# Nanobody edits against a DUF4382 domain-containing protein

The nanobody covered a patch of strands and adjoining loops, part nonpolar and part polar, on a DUF4382 domain-containing protein from a Gemmatimonadota bacterium. All structures were predicted, and the outcomes were computed from their interfaces rather than measured.

Target sequence: MTVGLAALVAAACPYDRLLTSNGGLAISGGGGGSGPDALFFLVQPNDATAGNIITPAIQVEVLDSLRRPDTAYVNAITMSFAVNNVGARLSGTLSVVPVNGIASFGDLVVDKSASGFILRADGPGALTKTSTPFTIFAP

Starting nanobody: QVQLQESGGGLVQAGGSLRLSCKASGITVSKYAMTWYRQAPGKERELVALILDNGNTYTVDSVKGRFTISRDNVQNTVYLEMNNLKPEDTAVYYCNALGPRRPRRYWGQGTQVTVSS

The predicted pose of the binder on its target:
């Protein structure tokens, strides 16, 4: 179940991409900008149970400096904790090479329960991005 | 019934300061991950700061050094101290409680912060 306020703010429509670029007509052939790429969580980490895979898969989009999808980005996007109150371990496939500018993390697991975990996505040539906070429940 | 009531917003000149408050009832703030979010017109809601049940805090880079989250467990209230405010800080600020039991998230109604040049 999505967070109600996330739905209220039209989280499925990334306004900053539309407001800062003529990319509404843009083709998907990114990589043309001269500045660093940006990362954007298309799918945020959902709440999950310790030891279970976080579903749906977390998706991170790579955007070029003109805020268009960077489908030419070739480096892996790496997931780690930004906030980890209880010393939990993040496991699964932590580094994913994007396909058509989207890195999909479909097997991530957190081994300890707590509220307020935050993930960090990073990759060479891209600015880091943090997720919204989520809860991992005790089994 | 859980309620989060934000207050302390308003109009302030650039360089100024505000303190936002989020008074909670129906939950104990020290048992939740308490969060401030903000949403500017035409923008997605974004995380600003978090205080965890053990008191540890996290503040996003764009406001680090200017904004401080804290809480008062006796008053059951979470604060956002905002200093050196800039026009880009203009937004509706929302308090959120994230906890371990259903319903896991509670939201306040928001308080407007407007920073003029």
């Amino acid at each position: 179940m999505t967070v109600g306020l996330a739905a209220l703010v039209a989280a499925a429509c990334p306004y900053d991409r539309l407001l800062t670029s003529n990319g509404g007509l843009a083709i998907s052939g990114g990589g043309g900008g001269s500045g660093p790429d940006a990362l954007f969580f298309l799918v945020q980490p959902n709440d999950a149970t310790a030891g279970n895979i976080i579903t749906p898969a977390i998706q991170v989009e790579v955007l070029d400096s003109l805020r268009r999808p960077d489908t030419a980005y070739v480096n892996a996007i790496t997931m780690s904790f930004a906030v980890n109150n209880v010393g939990a371990r993040l496991s699964g496939t932590l580094s994913v090479v994007p396909v058509n500018g989207i890195a999909s993390f479909g097997d991530l697991v957190v081994d300890k329960s707590a509220s307020g975990f935050i993930l960090r996505a990073d990759g060479p040539g891209a600015l880091t991005k943090t997720s919204t906070p989520f809860t991992i429940f005790a089994p | 019934q859980v309620q989060l009531q934000e207050s302390g917003g308003g109009l302030v000149q650039a360089g100024g300061s505000l303190r936002l408050s989020c008074k909670a009832s129906g939950i104990t703030v020290s048992k939740y991950a308490m969060t401030w979010y903000r949403q500017a017109p035409g923008k997605e809601r974004e995380l600003v700061a978090l205080i965890l049940d053990n008191g540890n805090t996290y503040t996003v880079d764009s406001v680090k050094g200017r904004f401080t989250i804290s809480r008062d467990n006796v008053q059951n209230t979470v604060y956002l101290e905002m200093n050196n405010l800039k026009p880009e800080d203009t937004a509706v600020y929302y308090c959120n409680a994230l906890g371990p039991r259903r319903p896991r998230r509670y939201w306040g109604q928001g308080t407007q912060v407007t920073v003029s040049s």

Numbering is sequential along each chain and follows no antibody scheme. Each design was compared with the parent, the best design up to that point.

## L98K

L98K sharply lowered predicted affinity. The binder's Leu98, in CDR3, had packed against target Pro133 and Phe134, whereas the lysine design could not be placed reliably. A charge was probably costly on this nonpolar surface.

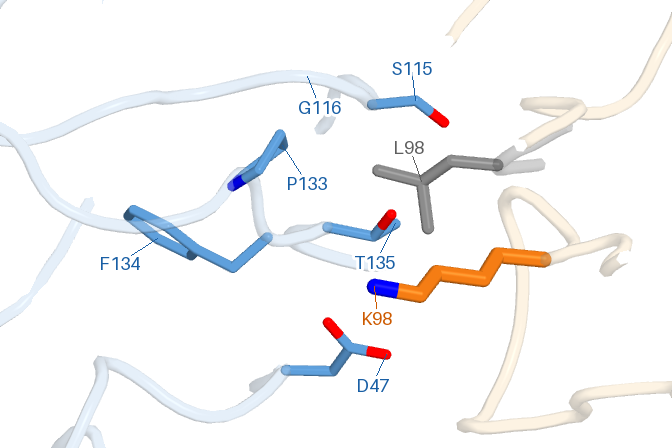
L98K near target Pro133 and Phe134, with the old side chain gray, the new one orange and target residues blue. Dashes in these pictures mark polar contacts in a single prediction; the text follows the consensus of the predictions, so the two can differ.

## Y58L

Y58L scored far below the parent. Tyr58 of CDR2 had rested on target Val83 and Ile118. With leucine the binding mode became uncertain, suggesting that a nonpolar side chain alone could not replace the broad ring.

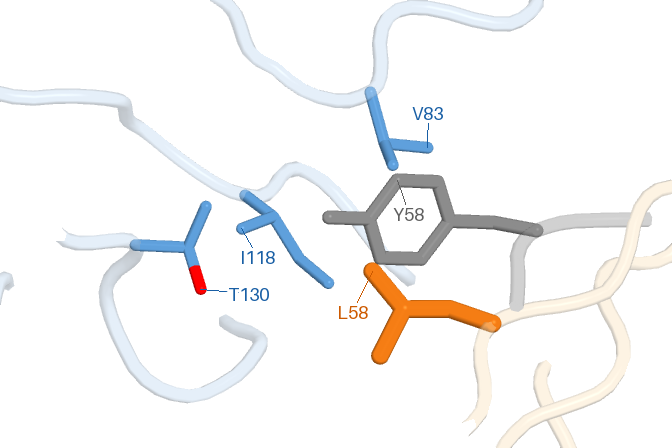
Y58L beside target Val83, Ile118 and Thr130.

## L52W/Y58R/G99I

L52W/Y58R/G99I was expected to reduce affinity greatly. In the parent, Leu52 of CDR2 touched target Asn85 and Gly116, Tyr58 covered Val83 and Ile118, and the Gly99 backbone in CDR3 hydrogen-bonded to Ser115. No dependable complex emerged, and the effects of added bulk and charge could not be separated.

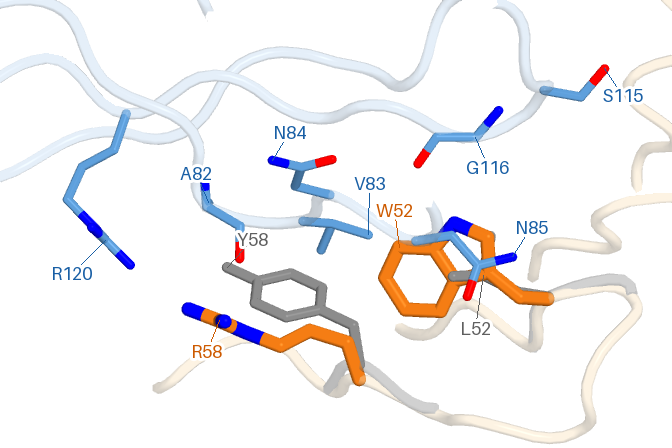
L52W and Y58R laid onto the parent's pose, near target Val83, Asn85 and Gly116.

## L50I

With L50I, predicted affinity rose. The CDR2 isoleucine kept leucine's contacts with target Gly116 and Ile118 and also reached Pro133, while the binder's Leu52 gained Val83. Branching nearer the backbone apparently improved the nonpolar fit. This design became the parent.

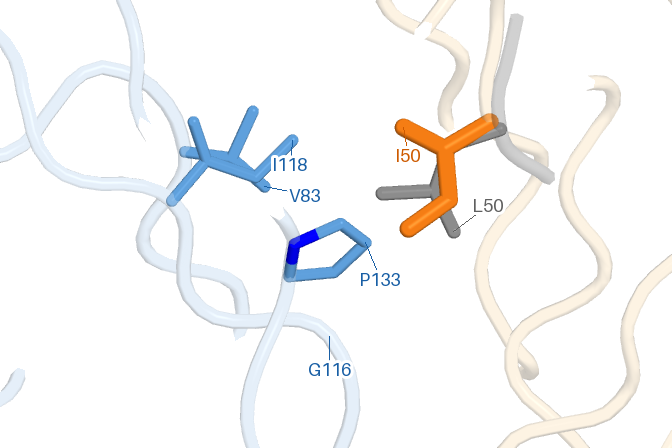
L50I among target Gly116, Ile118 and Pro133.

## Y58N

Y58N caused a steep fall in predicted affinity. Tyr58 had spanned target Ala82, Val83, Ile118 and Thr130 in this parent, and the asparagine design had no reliable placement. A short polar amide was probably poor cover for that surface.

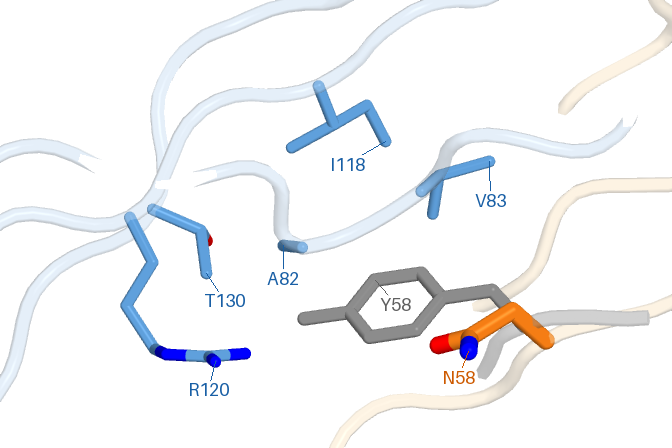
Y58N near target Ala82, Val83, Ile118 and Thr130.

## I50H

I50H scored far below the parent. Ile50 had fitted against target Gly116, Ile118 and Pro133, but histidine left the complex poorly defined. Its flat, polar ring likely suited this spot less than an aliphatic group did.

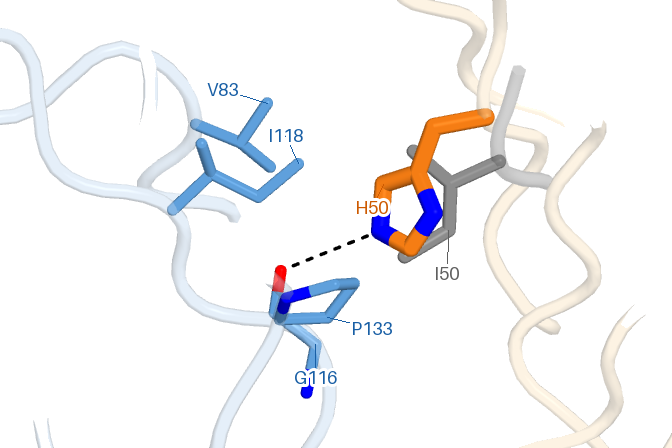
I50H beside target Gly116, Ile118 and Pro133.

## L52I

L52I was expected to reduce affinity substantially. Leucine had touched target Val83, Asn85 and Gly116, while isoleucine retained only Asn85, and the binder's Asn54 lost its hydrogen bond to that residue. Because the two side chains are isomers, shape was the likely cause.

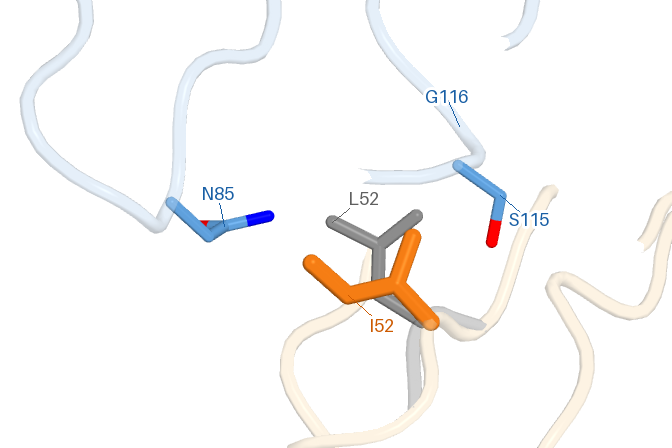
L52I near target Asn85 and Gly116, with the parent laid onto the new pose.

## R104S

R104S raised predicted affinity by a wide margin. Arg104 of CDR3 had no persistent target contact in this parent. Serine hydrogen-bonded to target Asp47 and lay against Phe137, and the binder shifted position. A short hydroxyl side chain may have let the loop settle closer. The edit was carried forward.

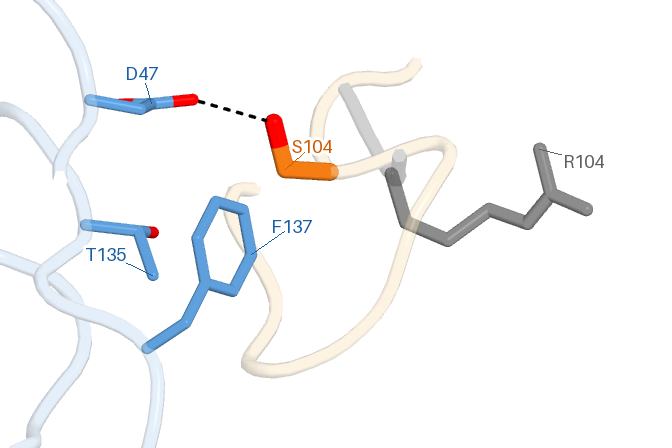
R104S near target Asp47 and Phe137, with the parent laid onto the new pose.

## Y58F/P100L/S104T

Y58F/P100L/S104T scored above the parent and replaced it. Phe58 touched target Thr130 as well as Val83 and Ile118. In CDR3, Pro100 had only grazed target Ser115, Thr135 and Phe137, whereas leucine packed against Ala114 and Ser115. Thr104 preserved serine's contacts.

The binder moved again, and the backbone hydrogen bond to target Ser115 passed from Gly99 to Leu98. This comparison alone could not assign the gain to any one edit.

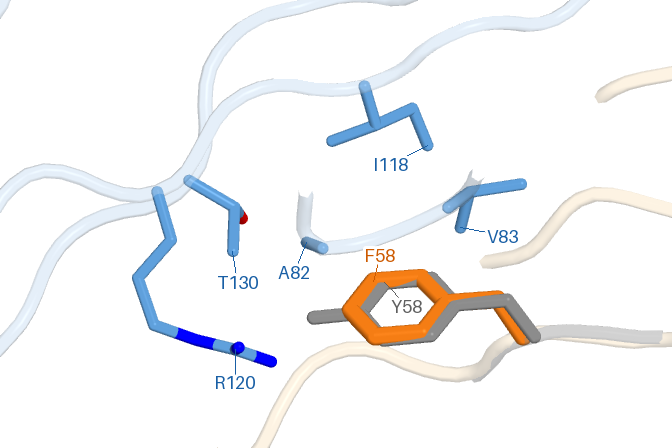
Y58F beside target Val83, Ile118 and Thr130.

## L100P

L100P left predicted affinity essentially unchanged. The restored proline gave up leucine's packing on target Ala114 and Ser115 for glancing contacts. The backbone bond to Ser115 returned from Leu98 to Gly99, and Thr104 gained target Thr135. The preceding gain therefore probably came from Y58F, S104T or both. The parent kept Leu100.

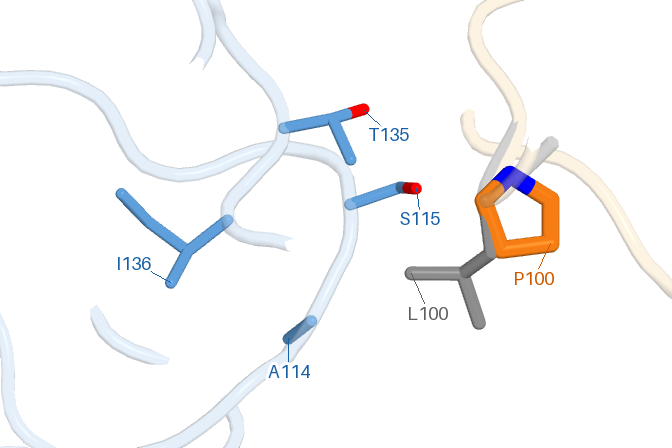
L100P near target Ala114, Ser115 and Thr135.

## I50T/R101I/R102K

Predicted affinity fell heavily with I50T/R101I/R102K. Ile50 had packed against target Pro133, while in CDR3 Arg101 brushed Phe137 and Arg102 rested on it. The new complex was too uncertain to show which change mattered.

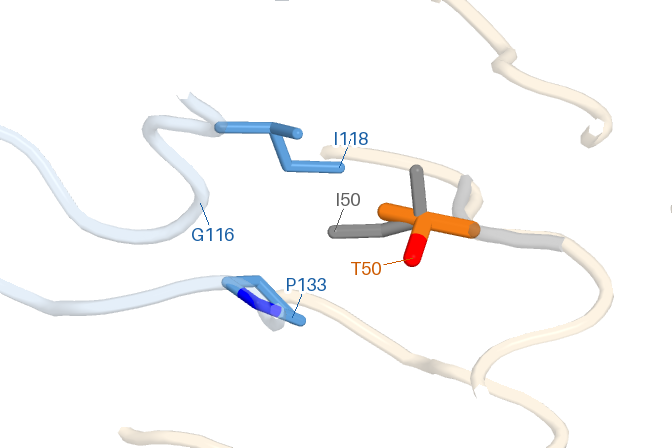
I50T laid onto the parent's pose, near target Gly116, Ile118 and Pro133.

## T35M/L98R/R105L

T35M/L98R/R105L scored far below the parent and gave no trustworthy arrangement. Thr35 of CDR1 had only skimmed target Pro133, and Leu98 had covered Pro133 and Phe134. Arg105 of CDR3 had formed a salt bridge with target Asp47 and a hydrogen bond to the Pro133 backbone, neither of which a leucine side chain can make. A charge at 98 recalled L98K, but no edit was isolated.

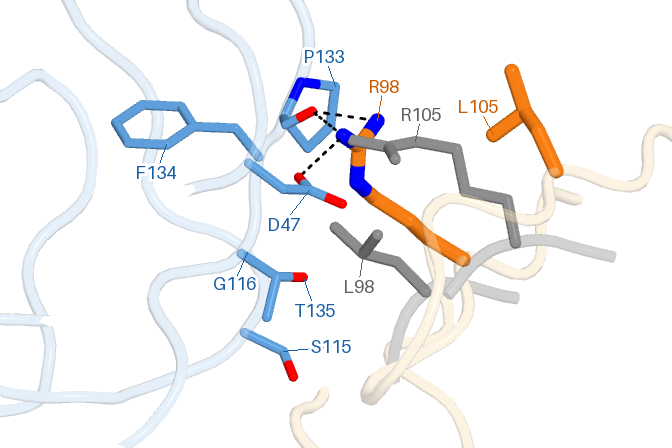
L98R and R105L near target Asp47, Pro133 and Phe134.

## I50T

I50T alone was expected to reduce affinity greatly. Threonine lost isoleucine's packing on target Pro133 and made only faint contact with Ile118. It shares isoleucine's branching, so its smaller size and polarity were the probable faults. This edit could by itself have explained the fall with I50T/R101I/R102K.

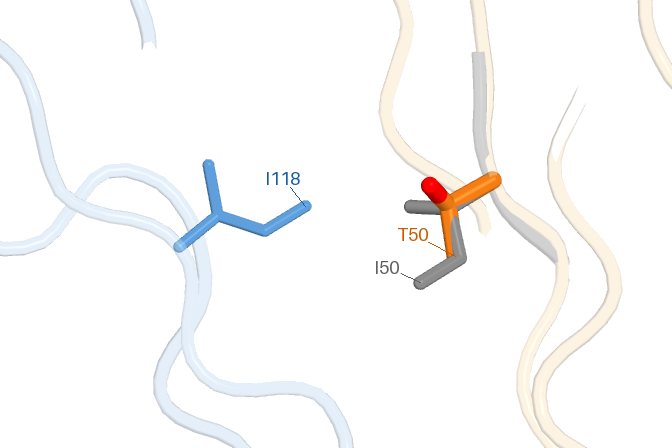
I50T near target Ile118, with the parent laid onto the new pose.

## L52I/R102T/R105Y

L52I/R102T/R105Y brought a large drop in predicted affinity, and the binder's placement became unreliable. It altered Leu52 at target Val83, Asn85 and Gly116, shortened the side chain resting on Phe137, and removed the charge paired with Asp47. Since L52I had been damaging alone, the cost of the arginine edits remained unknown.

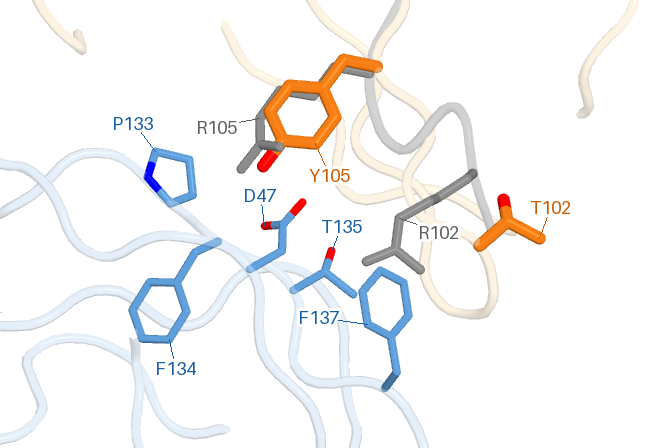
R105Y and R102T laid onto the parent's pose, near target Asp47, Pro133 and Phe137.

## L100R

L100R scored about level with the parent, which was retained. Arginine exchanged leucine's packing on target Ala114 and Ser115 for a hydrogen bond to Ser113. With proline, leucine and arginine performing alike, this position appeared permissive.

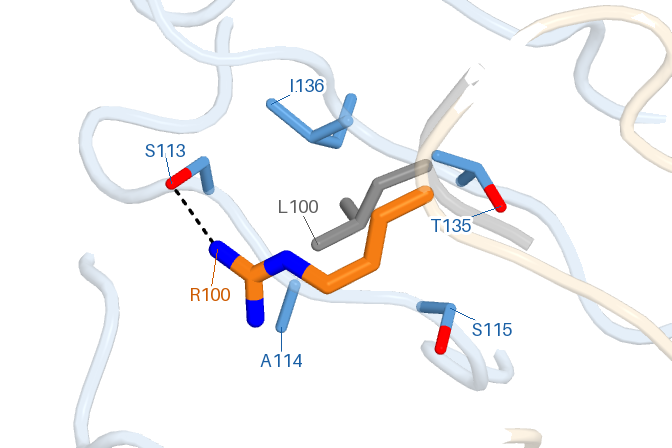
L100R beside target Ser113, Ala114 and Ser115.

## N54L/N56L/T104K

N54L/N56L/T104K sharply lowered predicted affinity. Both CDR2 asparagines had hydrogen-bonded to target Asn85, which Leu56 merely packed against and Leu54 hardly reached. Lys104 held neither of threonine's contacts with target Asp47 and Phe137. The binder's Pro103 moved against those residues, but Arg102 left Phe137 and Leu98 lost its bond to Ser115. Lost hydrogen bonds plausibly explained the fall, though no edit could be singled out.

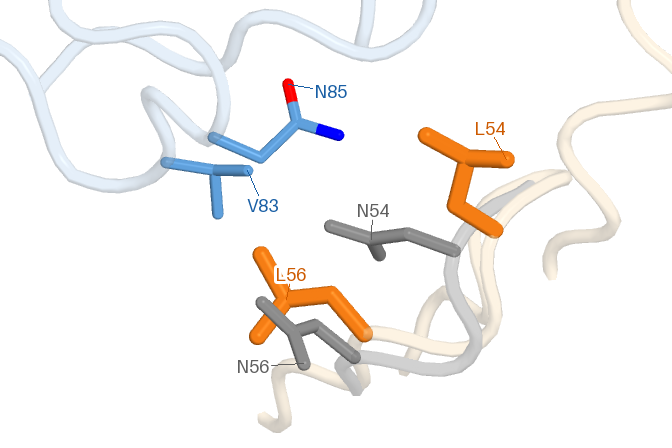
N54L and N56L near target Val83 and Asn85.

## L50I/Y58F/P100L/R104T

The best design overall carried L50I/Y58F/P100L/R104T. It scored far above the starting nanobody, and its interface was predicted with confidence.

Final nanobody: QVQLQESGGGLVQAGGSLRLSCKASGITVSKYAMTWYRQAPGKERELVAIILDNGNTFTVDSVKGRFTISRDNVQNTVYLEMNNLKPEDTAVYYCNALGLRRPTRYWGQGTQVTVSS

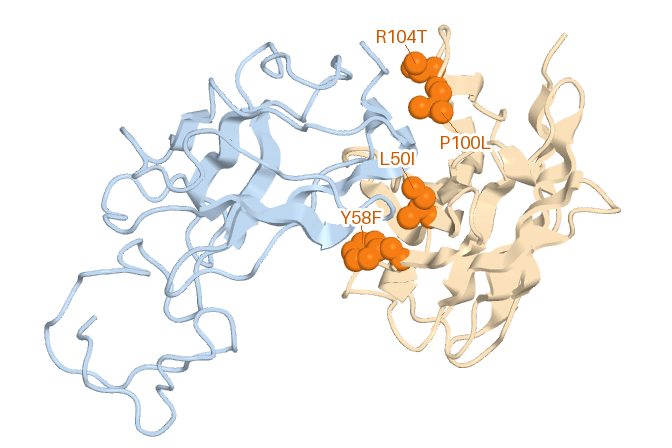
The final complex, with the target pale blue, the binder pale orange and side chains differing from the start as orange spheres.

## What the predictions favor

On the target's nonpolar surface, the predictions favor well-fitted hydrophobic side chains: binder Ile50 at Pro133, Leu98 at Pro133 and Phe134, Leu52 at Val83 and Gly116, and an aromatic ring at 58 over Val83 and Ile118. Framework Tyr37 and Leu47 also touched target Pro133 but were never varied. The edits to avoid are polar residues at 50, a positive charge at 98, isoleucine at 52 and nonaromatic residues at 58.

At target Asp47 and Phe137, the predictions favor serine or threonine at binder position 104 over a long basic side chain. They also support keeping Arg105 for target Asp47, and Asn54 and Asn56 for target Asn85, although these were changed only alongside other edits. Position 100 appears to leave the most room for variation.